# Antibody Fv variants against a bacterial glyoxalase/bleomycin resistance protein/dioxygenase

The target is a bacterial glyoxalase/bleomycin resistance protein/dioxygenase: MIDQCSLHVTDLERSRSFYDAALGRLGIPTGRPERSGVHWAREGGEAFSINAVRPGHNGRQVREAHLAFVARSRPAVDAFHAAALRAGGRNDREPGLRPEYHPNYYAALVLDPDGHRIEAVCHVPD

Starting Fv, numbered sequentially along each chain: VH: EVQLVQSGAEVKKPGSSVKVSCKASGGSFTKSGYSWVRQAPGQGLEWMGGILPILDEVNYAQKFQGRVTITADESTSTAYMELSSLRSEDTAVYYCARLLIYEVLGIASWGQGTLVTVSS VL: NFMLTQPHSVSESPGKTVTISCTRSSGSIERDYVYWYQQRPGSAPTTVIYRYDKRPSGVPDRFSGSIDSSSNSASLTISGLKTEDEADYYCQSQDSSSNHLVFGGGTKLTVL

In silico complex, binder last:
């Protein structure tokens, strides 16, 4: 459905370190540098990138961005949350079930260094 | 909340090794980190290293790299610190400290300390 | 890597207010949370402030924490000093680039 998604960040190396740590726990390989940013891809075509906010630009960042990444297991959700917090993220929601969505919706939410809401979710029974 | 109980005092000879244990009771062992901090007589707190079991991650202070080994046993809820090639300047009280992941790895609990004396 | 610098000692009279500084040598104080520990003689440390300015349950509200970005420092403030507050106080932060913990050198508080 979504081919790729991109976020602007205020400190590229800080955010690269954060996303390498967090997404690595979801089985996503270390990000690849590109022109003005860093790119992560999982086999299957979904891609995610970050780019530096341009100097002198108005800095119109999405304040309430919410991205969710698929995790293949509940332990991967737990590890994602721990790794993100260790790498400079902030807690938004601890790992746990969200039965209001469906009985096996197991997810954690963090804020990245710029305040973007980043989720990992597992849909399978443990 | 979580209590940390460390192994008893030890007297060691130079060149030997010491292994200090830290048993956690209460709470989830795997959702916590454990750090080791020492204090020589009359001195300040010195971080040695730590382990985060949920990530299978261990970090050592550069000063102790190669001499310190930190491990955890989830089945017994026990963290361990082993310091090898002991010298007289390693005489100190060794503390374990429990860090909470969702409080951004702040120290929530300290063990009672283990005195290690290195003398000939 | 950065260092945290504290005064070696501070003193003040009972009932007065004292502030203990913790200055970060490189990188912003806002980058990594600061924690404060109290250590009485012969005892293990205990946490009195976490994440810059929050008190654990059981710590009196006369203990407070703050940061000042212009001086790149954190501060522990103790108001209404009591003789039982006489202790060593340590600040601590995490170096997020290495995942190492960094402690300040400690401050001996004397209550005269």
């Amino acid at each position: 459905m979504i081919d790729q998604c991109s976020l602007h960040v205020t400190d590229l190396e800080r955010s690269r370190s954060f996303y390498d740590a967090a997404l690595g726990r979801l089985g996503i390989p270390t990000g690849r540098p590109e022109r003005s940013g860093v790119h992560w891809a999982r086999e299957g075509g979904e891609a995610f990138s970050i780019n530096a906010v341009r100097p002198g630009h108005n800095g119109r960042q999405v304040r309430e961005a919410h991205l969710a990444f698929v995790a293949r297991s509940r332990p991967a959700v737990d590890a994602f949350h721990a790794a993100a917090l260790r790498a400079g993220g902030r807690n938004d929601r601890e790992p746990g079930l969200r039965p209001e969505y469906h009985p096996n919706y197991y997810a954690a939410l963090v804020l990245d260094p710029d305040g973007h809401r980043i989720e990992a979710v597992c849909h399978v029974p443990d | 909340e979580v209590q940390l109980v460390q192994s008893g005092a030890e007297v060691k000879k130079p060149g030997s090794s010491v292994k200090v244990s830290c048993k956690a009771s209460g709470g989830s062992f795997t959702k916590s980190g454990y750090s080791w901090v020492r204090q020589a007589p009359g001195q300040g707190l010195e971080w040695m290293g730590g382990i985060l079991p949920i990530l299978d991650e261990v970090n050592y202070a550069q000063k102790f790299q190669g001499r310190v080994t930190i491990t955890a046993d989830e089945s017994t809820s026990t963290a361990y610190m082993e310091l090898s090639s002991l010298r007289s300047e390693d005489t100190a009280v060794y503390y374990c400290a429990r860090l909470l992941i969702y409080e951004v790895l702040g120290i929530a609990s300290w063990g009672q300390g283990t005195l290690v004396t290195v003398s000939s | 890597n950065f260092m945290l610098t504290q005064p070696h000692s501070v003193s003040e009279s009972p009932g007065k207010t004292v502030t203990i500084s913790c200055t970060r040598s490189s990188g912003s104080i806002e980058r990594d949370y600061v924690y404060w520990y109290q250590q009485r003689p012969g005892s293990a440390p205990t946490t009195v402030i976490y994440r810059y300015d929050k008190r654990p349950s059981g710590v009196p509200d006369r203990f407070s924490g703050s940061i000042d970005s212009s001086s790149n420092s954190a501060s522990l403030t103790i108001s209404g000093l009591k003789t039982e507050d006489e202790a060593d106080y340590y600040c601590q932060s995490q170096d997020s680039s290495s995942n190492h913990l960094v402690f300040g050198g400690g401050t001996k508080l004397t209550v005269l």

Every structure and binding effect described here is computed rather than measured.

## 1. VH L55Y

VH L55Y is predicted to be unfavorable for binding, so the starting design remains the template, the best design so far. VH Leu55 lies against the target's helical Ala79, Ala82 and Ala83 and touches target Arg25, with a backbone hydrogen bond to it. The mutant has no reliable pose, but tyrosine may be too bulky here.

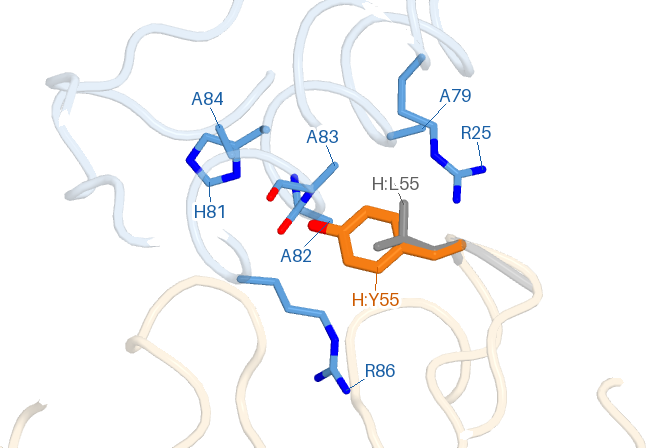
VH L55Y overlaid on the template pose, with the old side chain gray, the new one orange and target residues, including Arg25, Ala79, Ala82 and Ala83, blue. Only one of the repeated predictions is pictured each time, with dashes for its possible hydrogen bonds; some don't hold up in repeat predictions, and the text doesn't count them.

## 2. VH L105E and VL N99W

With VH L105E and VL N99W in place, predicted binding is weaker than for the template. Both original residues contact target Arg86, and VL Asn99 adds a backbone hydrogen bond. Either substitution could disturb the fit around this arginine.

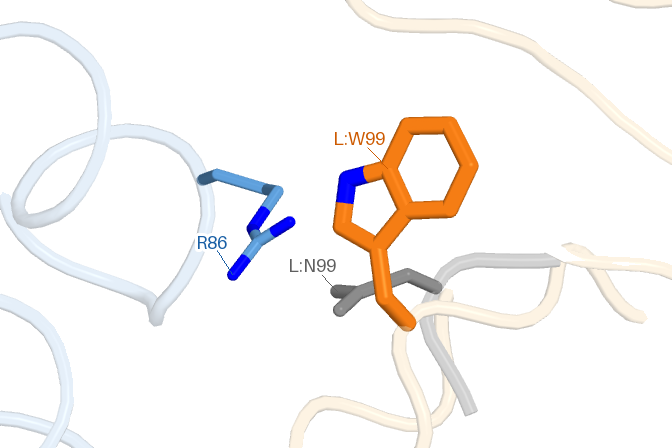
VL N99W beside target Arg86.

## 3. VH L55E and VH I101S

Modelling VH L55E with VH I101S gives impaired binding. VH Leu55 and Ile101 share target Ala82, and the isoleucine also reaches target Leu85. Two polar replacements probably cover this nonpolar patch poorly, though their placement is uncertain.

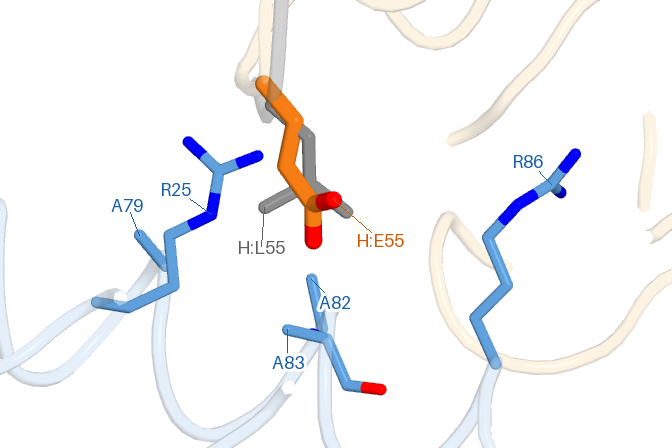
VH L55E overlaid on the template pose, near target Arg25, Ala79, Ala82 and Ala83.

## 4. VH E57Q

VH E57Q is a probable impairment in the model. VH Glu57 forms a salt bridge with target Arg86. Glutamine is similar in size but neutral, which suggests that the charge matters.

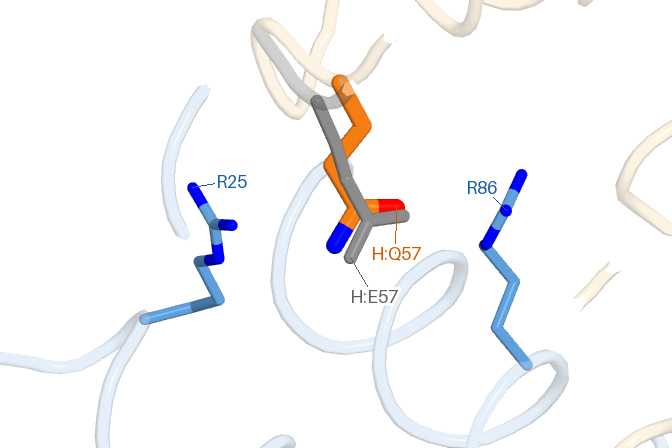
VH E57Q with target Arg25 and Arg86.

## 5. VH L55Y and VH N59L

The computed effect of VH L55Y with VH N59L is unfavorable. VH Asn59 only grazes target Arg86, whereas VH Leu55 covers the target's alanine patch. L55Y also loses alone, so it may account for the result, and leucine at VH 59 does not rescue it.

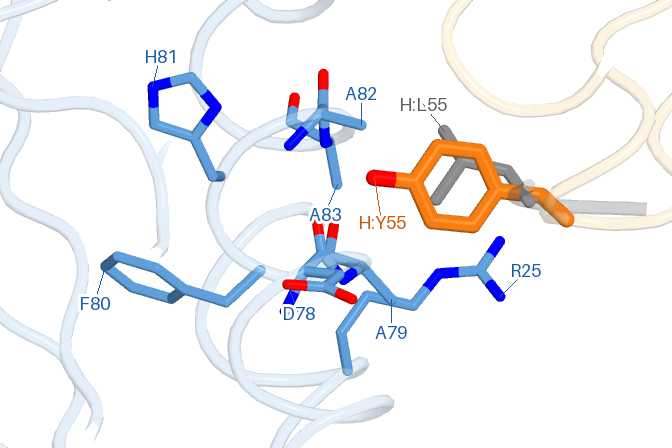
VH L55Y overlaid on the template pose, near target Arg25 and Asp78 through Ala83.

## 6. VH L55M and VH V104L

With VH L55M and VH V104L, binding is expected to be weaker than for the template. Both substitutions stay hydrophobic, and VH Val104 has only marginal contact with target Leu85. Flexible methionine may fit the alanines less well than branched leucine, but neither change is tested alone.

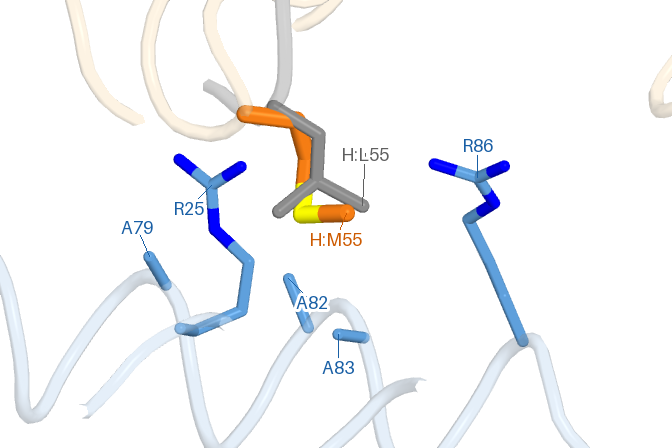
VH L55M among target Arg25, Ala79, Ala82, Ala83 and Arg86.

## 7. VH L55W and VH Y102R

The prediction for VH L55W with VH Y102R is impaired binding. Tryptophan may crowd the alanines that VH Leu55 covers. VH Tyr102 rests against target Glu94, and although arginine could in principle pair with that glutamate, no dependable pose supports this.

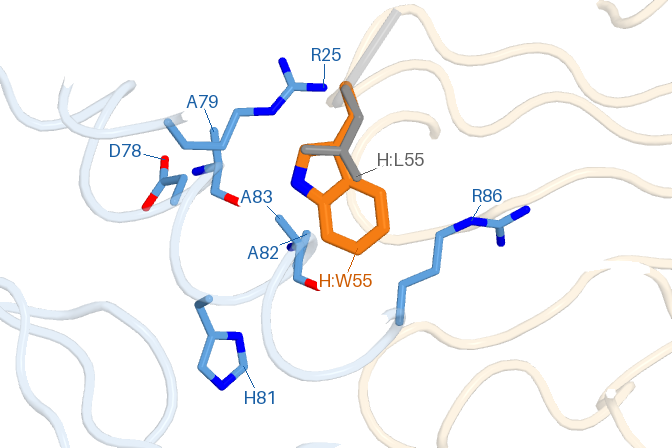
VH L55W overlaid on the template pose, near target Arg25, Ala79, Ala82 and Ala83.

## 8. VH L55E

VH L55E alone is modelled as a probable impairment. Target Arg25 offers a nearby positive charge, but the leucine's other partners are alanines. Burying a carboxylate against their methyl groups likely costs more than any attraction returns.

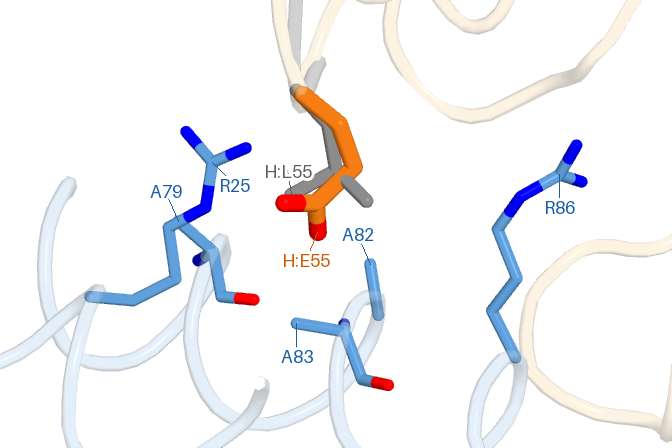
VH L55E overlaid on the template pose, with target Arg25, Ala79, Ala82, Ala83 and Arg86.

## 9. VH Y102H and VL Y33W

VH Y102H with VL Y33W has an unfavorable predicted effect. VH Tyr102 contacts target Glu94, while VL Tyr33 just brushes target Arg90. One ring shrinks and the other grows, and without a trustworthy pose the contacts do not explain the loss.

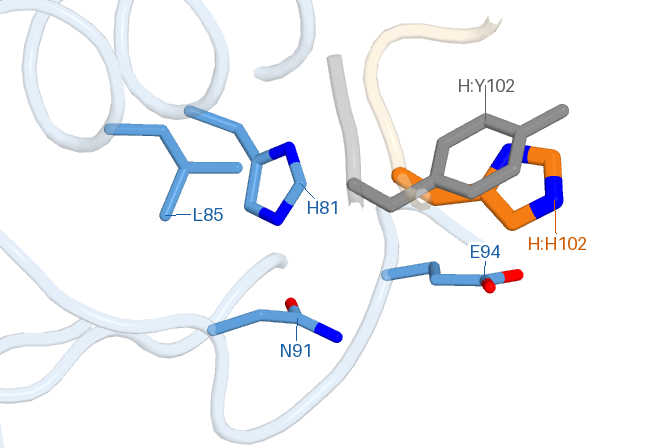
VH Y102H with target His81, Leu85, Asn91 and Glu94.

## 10. VH Y102L

With VH Y102L in place, predicted binding is stronger, and this mutant becomes the template. Leucine keeps the contact with target Glu94 and adds one with Asn91, in a target strand. That extra packing may explain the gain in this background.

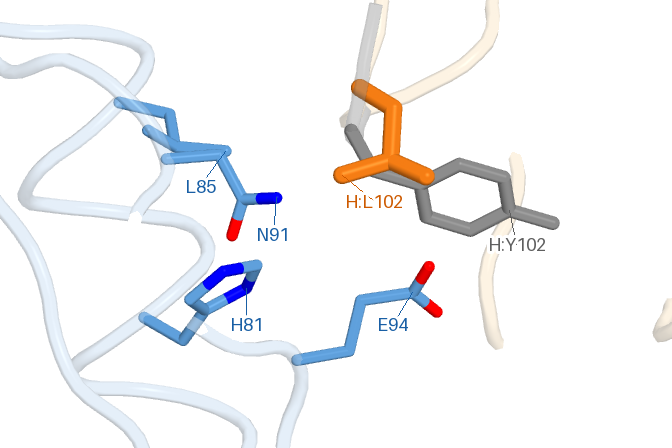
VH Y102L with target His81, Leu85, Asn91 and Glu94.

## 11. VH L105G

Modelling VH L105G gives severely impaired binding. VH Leu105 presses against target Arg86, and glycine has no side chain to take its place. Lost nonpolar packing would fit both this result and mutant 2. Glycine may also loosen CDR-H3.

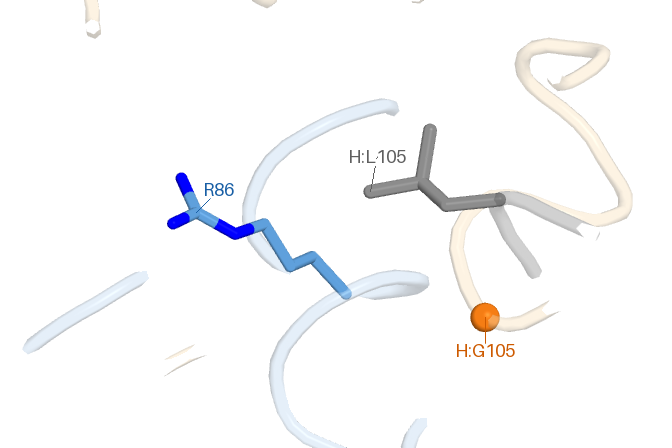
VH L105G beside target Arg86.

## 12. VL N99D

VL N99D is computed to be a large impairment. VL Asn99 lies against target Arg86 in the template. Aspartate has a similar shape and a seemingly complementary charge, yet the mutant cannot be placed with confidence. The contacts offer no clear reason.

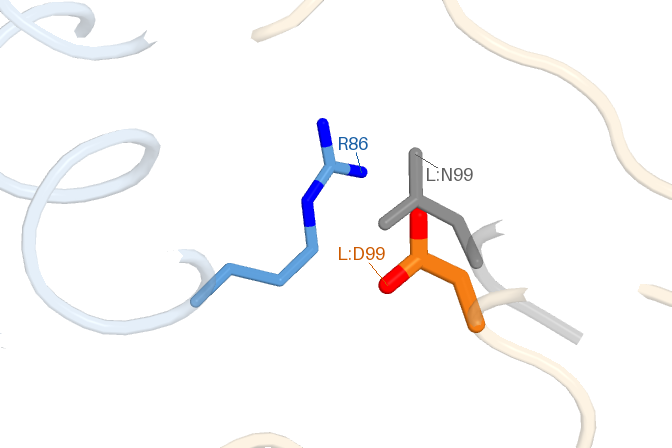
VL N99D beside target Arg86.

## 13. VH T30R and VL Q94R

VH T30R with VL Q94R is predicted to be favorable, and both enter the template. VH 30 makes no lasting target contact before or after. VL Gln94 only skims target Arg86 in the preceding template, whereas VL Arg94 packs against it and hydrogen-bonds to its backbone. These contacts plausibly outweigh the repulsion of two nearby positive charges, although neither substitution is isolated.

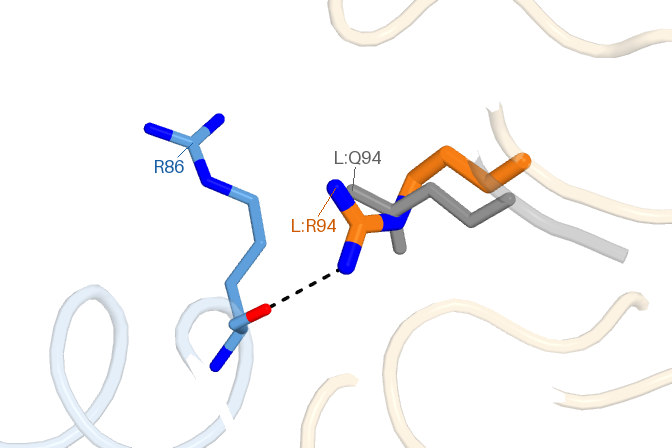
VL Q94R beside target Arg86.

## 14. VH I54K

With VH I54K, modelled binding is much weaker than for the template. VH Ile54 sits against target Asp78, so lysine might seem a natural partner. The result suggests that compact nonpolar packing on this helix is worth more than a possible salt bridge.

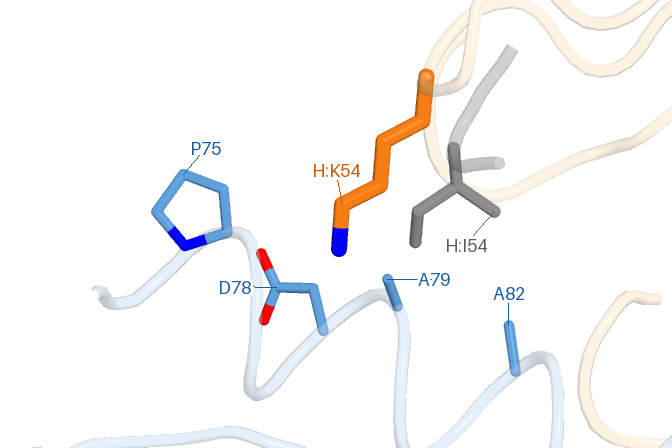
VH I54K overlaid on the template pose, near target Pro75, Asp78, Ala79 and Ala82.

## 15. VH L102Y

The prediction for VH L102Y is greatly improved binding, and the restored tyrosine is carried forward. It keeps contact with target Glu94 but gives up Asn91. Elsewhere, VH Leu52 and Leu55 gain packing with target Arg86, and VH Ile54 with target Ala82. VH Glu57 loses a salt bridge to target Arg25, and VH Ile101 loses contact with target Leu85.

This reverses the preference seen in mutant 10. With VH Arg30 and VL Arg94 now present, tyrosine may help CDR-H2 settle better on the target helix.

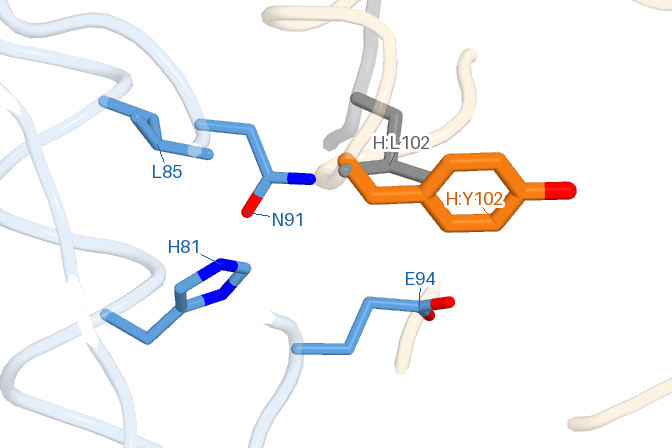
VH L102Y with target His81, Leu85, Asn91 and Glu94.

## 16. VH E57D

VH E57D is a probable large impairment in the model. VH Glu57 both packs against target Arg86 and forms a salt bridge with it. Aspartate keeps the charge but is one methylene shorter. Together with E57Q, this suggests that reach and charge are both needed.

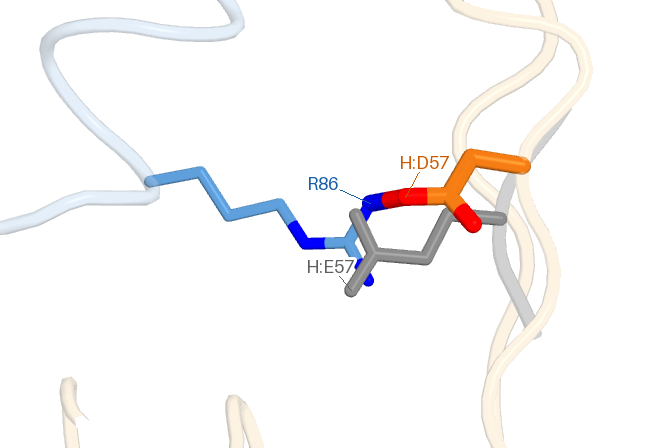
VH E57D beside target Arg86.

## 17. VH L55Y and VH V104Y

The computed effect of VH L55Y with VH V104Y is strongly unfavorable. VH Leu55 now contacts target Arg86 as well as Arg25 and the three alanines, while VH Val104 lightly touches target Leu85 and Gly89 through Asn91. Either tyrosine could cause crowding, but only L55Y is also tested alone, on an earlier template.

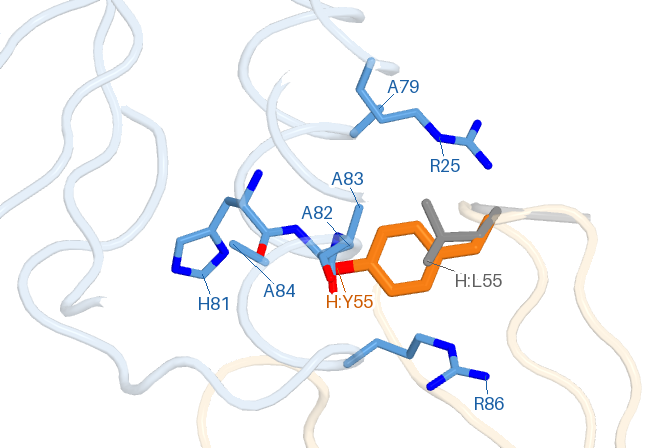
VH L55Y overlaid on the template pose, near target Arg25, Ala79, Ala82, Ala83 and Arg86.

## Final design

The best design is mutant 15: VH: EVQLVQSGAEVKKPGSSVKVSCKASGGSFRKSGYSWVRQAPGQGLEWMGGILPILDEVNYAQKFQGRVTITADESTSTAYMELSSLRSEDTAVYYCARLLIYEVLGIASWGQGTLVTVSS VL: NFMLTQPHSVSESPGKTVTISCTRSSGSIERDYVYWYQQRPGSAPTTVIYRYDKRPSGVPDRFSGSIDSSSNSASLTISGLKTEDEADYYCQSRDSSSNHLVFGGGTKLTVL

It differs from the start only by VH T30R and VL Q94R. Its predicted binding is far better, and its interface is modelled with confidence.

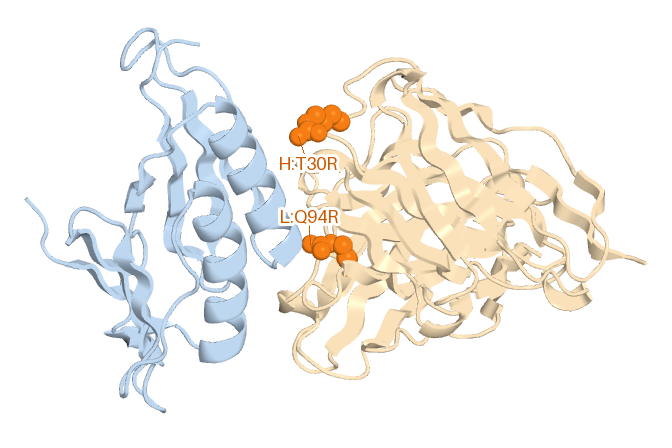
The final complex, with the target pale blue, the binder pale orange and the side chains from VH T30R and VL Q94R as orange spheres.

## What this target wants from a binder

The predictions favor surrounding target Arg86. VH Glu57 supplies a negative charge with enough reach, VH Leu52, Leu55 and Leu105 provide nonpolar packing, and VL Asn99 adds a neutral amide. VL Arg94 hydrogen-bonds to the backbone of target Leu85 and Arg86, though its benefit is seen only together with VH Arg30.

Along the target helix from Asp78 to Ala83, the predictions favor branched aliphatic side chains: VH Ile54, Leu55 and, less certainly, Ile101. Beside target Glu94, VH 102 depends on context, with leucine preferred in the starting background and tyrosine once both arginines are present. VL Glu30, Tyr33 and Tyr52 engage target Arg90, and VL Arg31 pairs with target Asp11, but none is tested singly.

The predictions argue against aromatic or acidic residues at VH 55, lysine at VH 54, glycine at VH 105, aspartate at VL 99, and shortening or neutralizing VH Glu57. A nearby opposite charge on the target is, by itself, a poor reason to replace a side chain that already packs there.